Client: The target site has an arginine on a strand, with small hydrophobic side chains nearby. What are we working with?

Consultant: A bacterial 1,4-alpha-glucan branching enzyme, possibly just one domain, and a helical minibinder of 67 residues. All structures and outcomes here are computed, not measured.

Client: Here is the target: MASATRKVTTDHDEIRRWAEARGAKPAHALGTGGEGDVGVIRLDFPGYSGEGKLEEISWDDFFEKFDDSELALIYQETTAEGEPSNFNKLVSRHNPKIEEELGKEEAA

And the starting binder, our first reference: MTMKEFLALSEKEQLAFLKQYAKEKAPHNIRFIEALKRVKKMDPDSSDFSFALQVIFYLYVLKPENQ

Structure prediction before any mutation:
């Protein structure tokens, strides 16, 4: 549990490195988007079988939408068992709890 | 409500908004109702839960004409 601490970031290189270390690709929800908008984004991990279909996009397009939507990534490095974790959530930078955590990250 | 405003809500508030919206604005939209049933069964502390809420909002509230 202590090694399973969740982190929050808006740093593109941090996100890309974390995702690529786990074989994840940038993606958007199929059926969303259009007219220069990629719609709803997420990271697409090997073995994904969740709700909806995903389509791969470039990291440039992913991060453009990430910034335009003012998102942050909550992520976990390792599970309680010490294995790499794929846990992540894309959340608003303007959620009060996220703003508080981002302020702590900057100070540290 | 915009996507940015929706995203600023907590996930509990996001789900509550979607349930109320479906009840008041789209009570006969079967796809919307079934999508809500599926997300309500998900582990709320999962990556898929957060993503599902965002997709449901996009498809049924923000851009319902794309159905």
């Amino acid at each position: 549990m202590a090694s399973a601490t969740r982190k929050v970031t808006t740093d593109h290189d941090e996100i890309r490195r974390w995702a690529e270390a786990r074989g994840a690709k940038p993606a958007h929800a199929l059926g969303t988007g259009g007219e220069g908008d990629v719609g709803v984004i997420r990271l697409d991990f090997p073995g994904y079988s969740g709700e909806g279909k995903l389509e791969e996009i470039s990291w440039d397009d992913f991060f453009e939408k990430f910034d335009d939507s003012e998102l942050a990534l909550i992520y976990q490095e390792t599970t309680a068992e010490g294995e790499p974790s794929n846990f992540n959530k894309l959340v608003s930078r303007h959620n009060p709890k996220i703003e508080e955590e981002l302020g702590k990250e900057e100070a540290a | 409500m915009t996507m940015k405003e929706f995203l600023a809500l907590s996930e509990k508030e996001q789900l509550a908004f979607l349930k109320q919206y479906a009840k008041e604005k789209a009570p006969h939209n079967i796809r919307f109702i079934e999508a809500l049933k599926r997300v309500k069964k998900m582990d709320p502390d999962s990556s898929d839960f957060s993503f599902a809420l965002q997709v449901i909002f996009y498809l049924y509230v923000l851009k319902p004409e794309n159905q």

What happens with Phe51→Leu and Tyr58→Gln, both in the binder's fourth helix?

Consultant: The variant underperforms in silico. Phe51 rests against the target's Ala29, Val40, Arg42 and Leu54, while leucine keeps only Arg42. Gln58 still meets target Thr32 and Val40 but loses tyrosine's hydrogen bond to the Gly33 backbone. Either swap could be responsible.

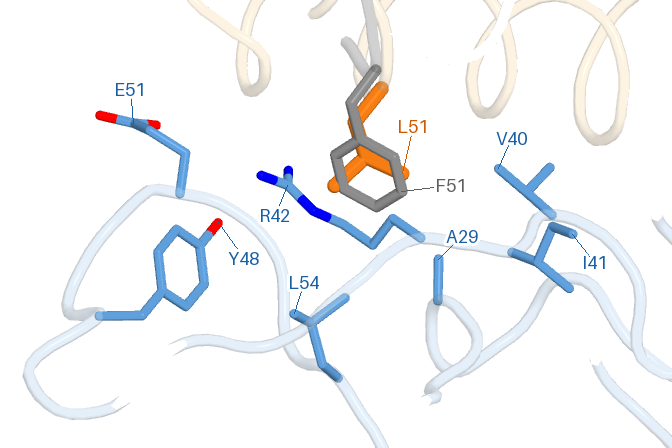
Phe51→Leu near target Val40 and Arg42, with the old side chain gray, the new one orange and target residues blue. Dashes in these pictures mark polar contacts in a single prediction; the text follows the consensus of the predictions, so the two can differ.

Client: And Ala8→Gly, in the first helix, with Phe51→His?

Consultant: This pair ties with the reference in silico. Position 8 only grazes target Ser92 and Asn95 either way. Histidine keeps just Arg42, as leucine does, so perhaps a flat ring against arginine's flat guanidinium group matters more than the surrounding contacts.

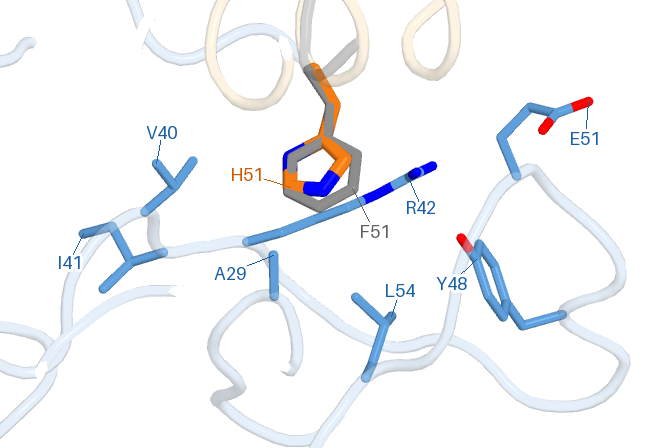
Phe51→His near target Ala29, Val40 and Arg42.

Client: What about Phe51→Leu alone?

Consultant: It underperforms in silico. Again only the contact with target Arg42 remains at this position, and neighboring hydrogen bonds rearrange. Replacing the ring with leucine is enough to hurt, even with binder Tyr58 intact.

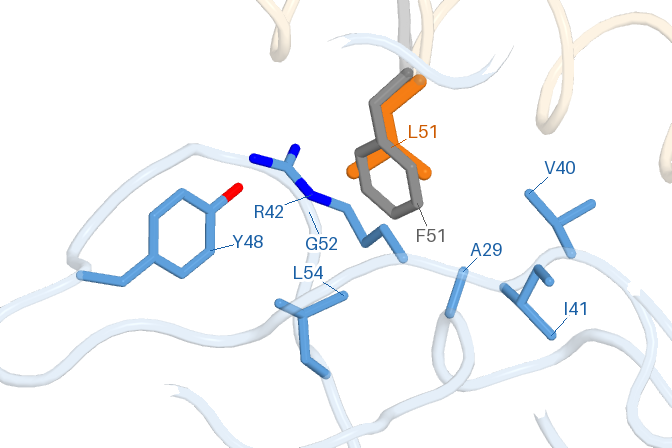
Phe51→Leu beside target Val40, Arg42 and Leu54.

Client: Ala8→Asn?

Consultant: The computed result is about the same. The amide turns a glancing contact into a hydrogen bond with target Ser92, which may merely replace bonds to water.

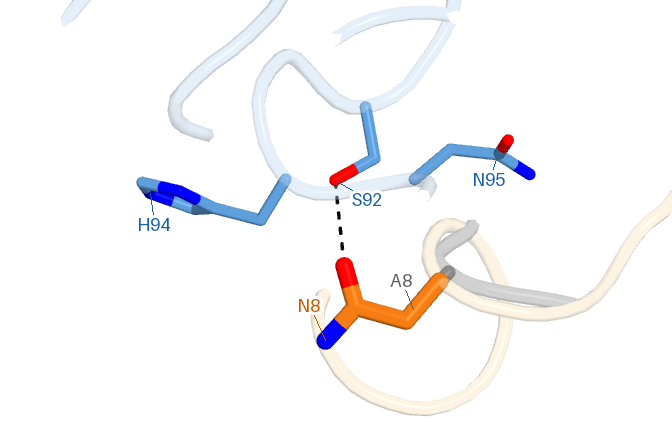
Ala8→Asn near target Ser92, His94 and Asn95.

Client: How does Arg38→Lys fare, in the third helix?

Consultant: It matches the reference in silico. Both side chains form a salt bridge with target Glu51, so either positive group seems to serve.

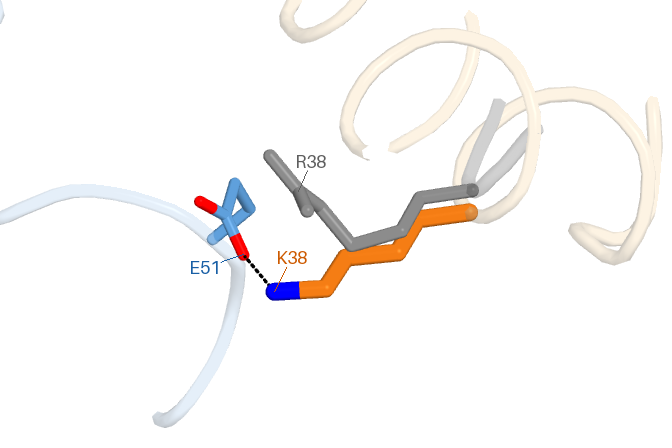
Arg38→Lys with target Glu51.

Client: Pro44→Lys in a loop, with Leu59→Glu in the fourth helix?

Consultant: Together they underperform in silico. Position 44 keeps its backbone hydrogen bond to target Lys89, but Glu59 gives up leucine's contact with target Thr32 and finds no lasting partner. Either new charge might be unwelcome.

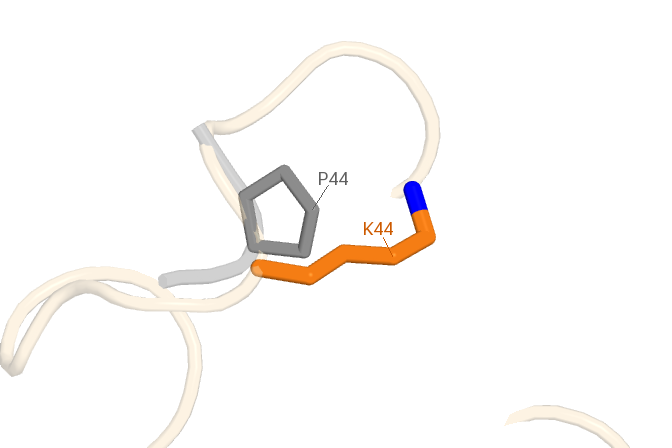
Pro44→Lys, with no target residue close enough to draw.

Client: What does Phe51→Ile do?

Consultant: Isoleucine underperforms in silico. It holds target Val40 and Arg42 but loses Ala29 and Leu54, and binder Glu11 and Ser50 no longer nestle against target Lys89. A branched hydrophobic side chain appears to be a poor substitute for a ring.

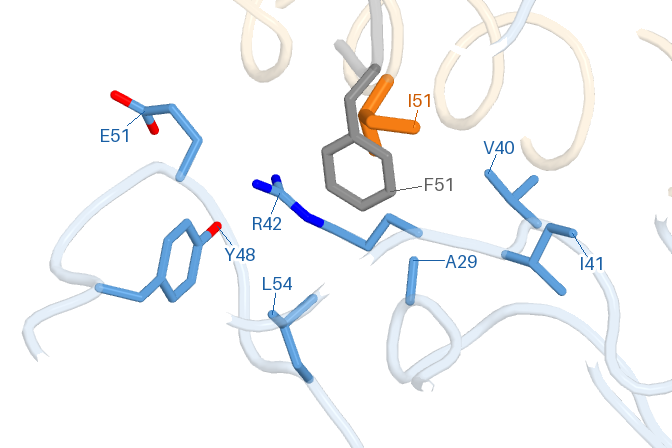
Phe51→Ile near target Ala29, Val40 and Arg42.

Client: Lys4→Leu, in the first helix?

Consultant: The prediction is essentially unchanged. The hydrogen bond to the target's Asp68 backbone goes, while leucine lies against Ser69 and Glu70, and binder Leu7 reaches target Leu71. The new packing may offset the lost bond.

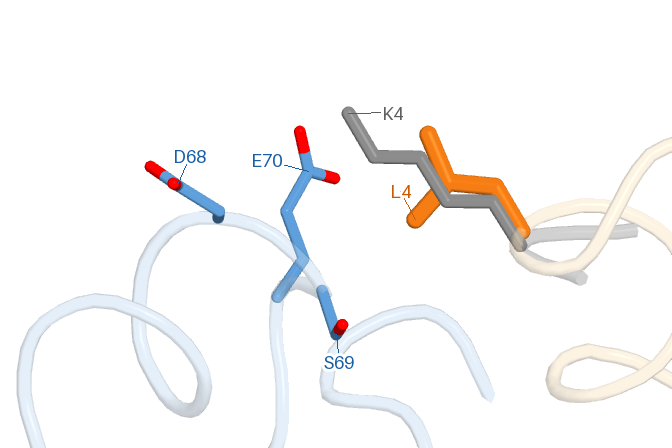
Lys4→Leu beside target Asp68, Ser69 and Glu70.

Client: And Asp48→Leu, in the fourth helix?

Consultant: It comes out level in silico. A salt bridge with target Arg42 gives way to packing against target Tyr48 and Gly50. The bridge looks dispensable, at least when other contacts replace it.

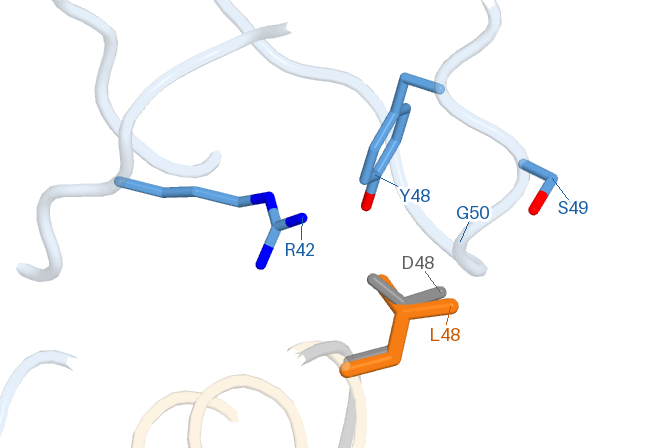
Asp48→Leu near target Arg42, Tyr48 and Gly50.

Client: Lys4→Asn with Ser50→Tyr?

Consultant: That variant draws even in silico. Asn4 preserves lysine's contacts with target Asp68 and Ser69. In the fourth helix, Tyr50 lies on target Leu90 and Val91, whereas serine touches Lys89. Binder Asp45 gains a salt bridge to that lysine, but binder Pro44 and Ser47 lose hydrogen bonds, so the changes may cancel.

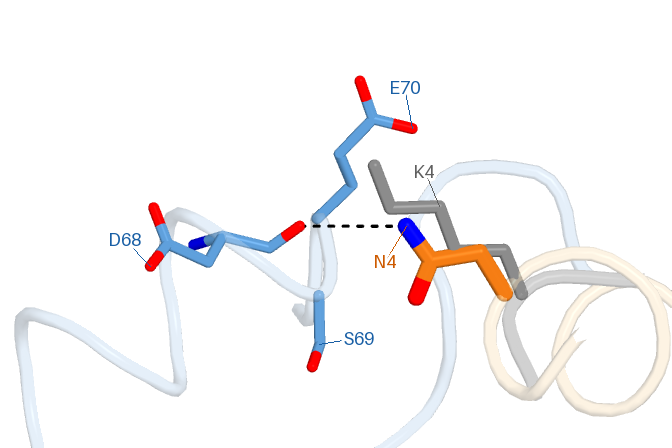
Lys4→Asn beside target Asp68, Ser69 and Glu70.

Client: Leu9→Met in a loop, with Gln54→Arg in the fourth helix?

Consultant: Neither gain nor loss emerges in silico. Position 9 still only brushes target Asn95. Gln54 hydrogen-bonds to the target's Leu90 backbone; the longer arginine bonds to the Ile41 backbone instead and leans on Val40 and Leu90, apparently a fair exchange.

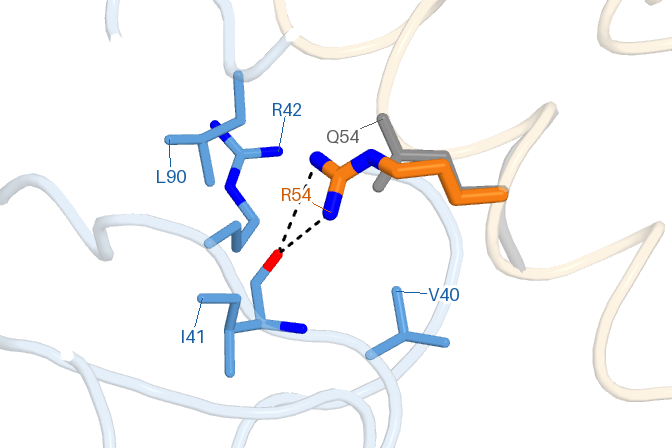
Gln54→Arg among target Val40, Ile41, Arg42 and Leu90.

Client: What about Asp48→Asn with Phe51→Glu?

Consultant: The combination underperforms in silico. Neutral Asn48 loses the salt bridge to target Arg42. The binder's new Glu51 forms its own, but abandons target Ala29, Val40 and Leu54. Charge pairing probably cannot replace the ring, though the swaps are not separated.

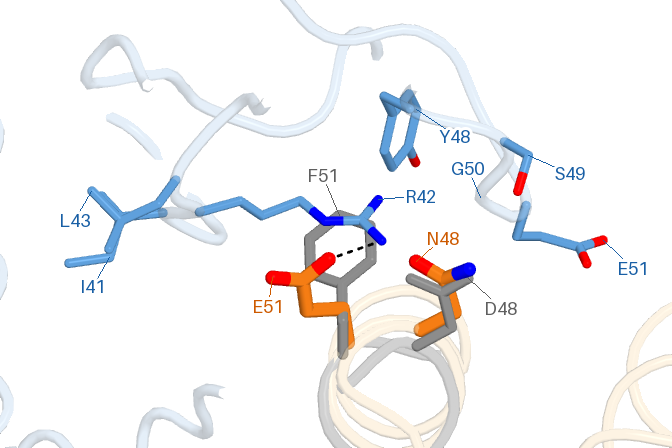
Asp48→Asn and Phe51→Glu near target Arg42 and Tyr48.

Client: Ser50→Asn?

Consultant: This one outperforms the reference in silico and replaces it. Asparagine retains serine's contact with target Lys89 and adds a hydrogen bond to the Leu90 backbone. Its longer amide plausibly reaches a strand that serine cannot bond to.

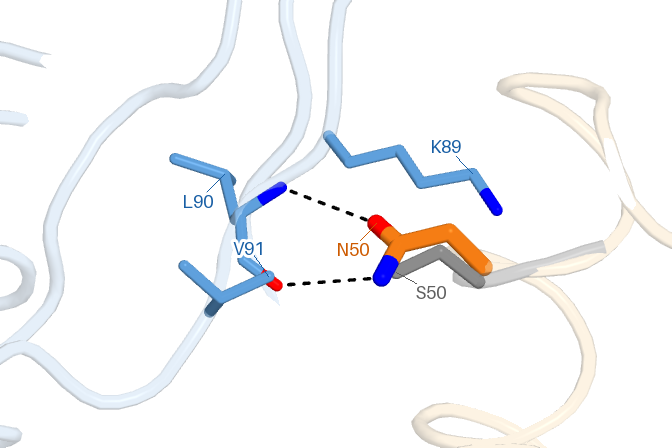
Ser50→Asn beside target Lys89, Leu90 and Val91.

Client: Keeping Asn50, what does Leu59→Asn do?

Consultant: It makes no real difference in silico. In this reference, leucine only skims target Gly31 and Thr32, and asparagine skims Thr32, so there seems little to lose.

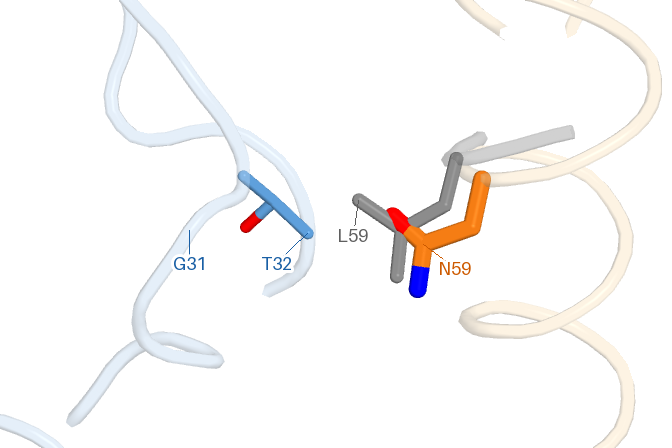
Leu59→Asn near target Gly31 and Thr32.

Client: Asn66→Leu, in the binder's tail?

Consultant: The variant performs on a par in silico. Asparagine has no stable target partner, and leucine just grazes target Gly33, presumably too lightly to matter.

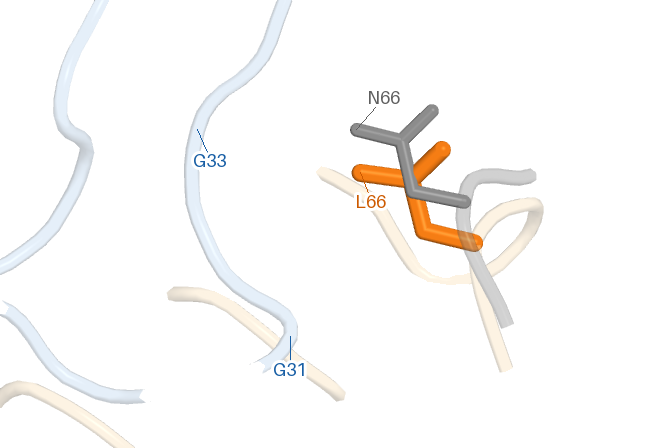
Asn66→Leu near target Gly31 and Gly33.

Client: Pro44→Phe together with Phe51→His?

Consultant: The pair outperforms in silico, and both swaps join Asn50 in the reference. Phe44 keeps proline's backbone hydrogen bond to target Lys89, while His51 retains Arg42 and lets go of Ala29, Val40 and Leu54. These contacts don't explain the gain, and neither swap can be credited alone.

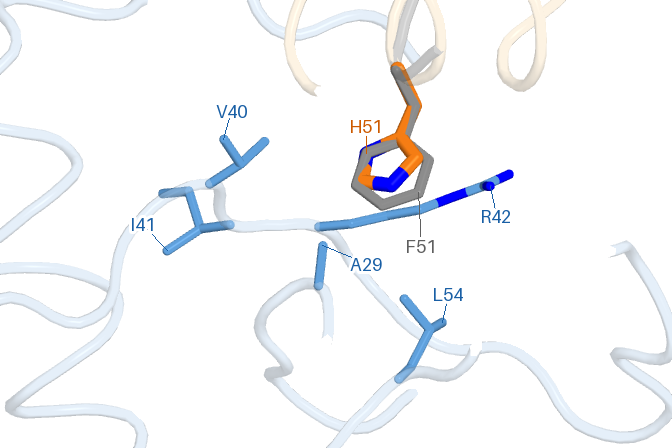
Phe51→His near target Val40, Ile41 and Arg42.

Client: And Ala8→Val?

Consultant: Valine outperforms in silico and is carried forward. Where alanine only brushes target Ser92 and Asn95, Val8 bonds to Asn95 through its backbone, although binder Lys4 slips off target Glu70. Since the bond comes from the main chain, the bulkier side chain may help by repositioning this end of the helix.

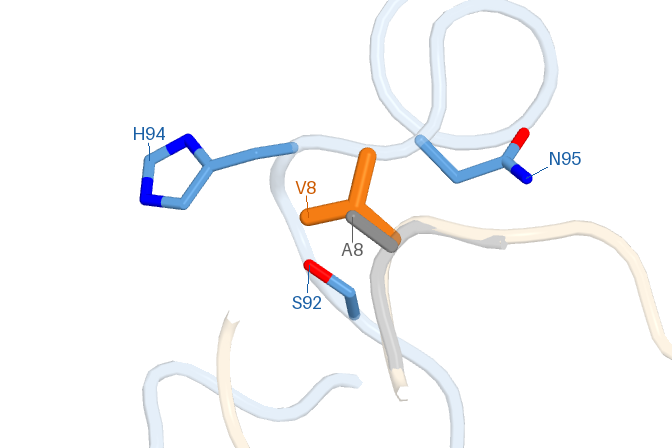
Ala8→Val near target Ser92, His94 and Asn95.

Client: Which design is best overall?

Consultant: The one carrying Ala8→Val, Pro44→Phe, Ser50→Asn and Phe51→His. It outperforms the start by a wide margin in silico, with a confidently predicted interface.

Its sequence is: MTMKEFLVLSEKEQLAFLKQYAKEKAPHNIRFIEALKRVKKMDFDSSDFNHALQVIFYLYVLKPENQ

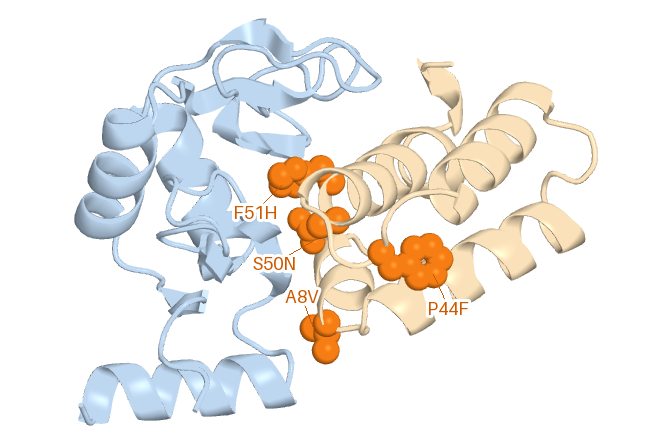
The final complex, with the target pale blue, the binder pale orange and side chains that differ from the start as orange spheres.

Client: So what does this target want from a binder?

Consultant: The predictions favor a fourth helix that combines packing with hydrogen bonds to the target's backbone. Binder position 51 suits an aromatic ring, phenylalanine or histidine, against target Arg42. Binder Ser47 bonds to the target's Asn88 backbone, and the amides of Asn50 and Gln54 to that of Leu90. Binder Val55 and Tyr58 cover target Val40, with the tyrosine also bonding to Gly33. Outside that helix, the predictions favor valine at binder position 8, and phenylalanine at 44 when paired with His51.

Salt bridges join binder Glu11, Arg38, Asp45 and Asp48 to target Lys89, Glu51, Arg6 and Arg42, respectively. There is some latitude, since the binder tolerates Lys38 or Leu48, as well as leucine at 4, 9 left as leucine or changed to methionine alongside Arg54, and asparagine at 59.

The predictions argue against leucine or isoleucine at binder position 51, and against the binder pairings Asn48 with Glu51 and Lys44 with Glu59. An added hydrogen bond or salt bridge does not by itself guarantee better predicted binding.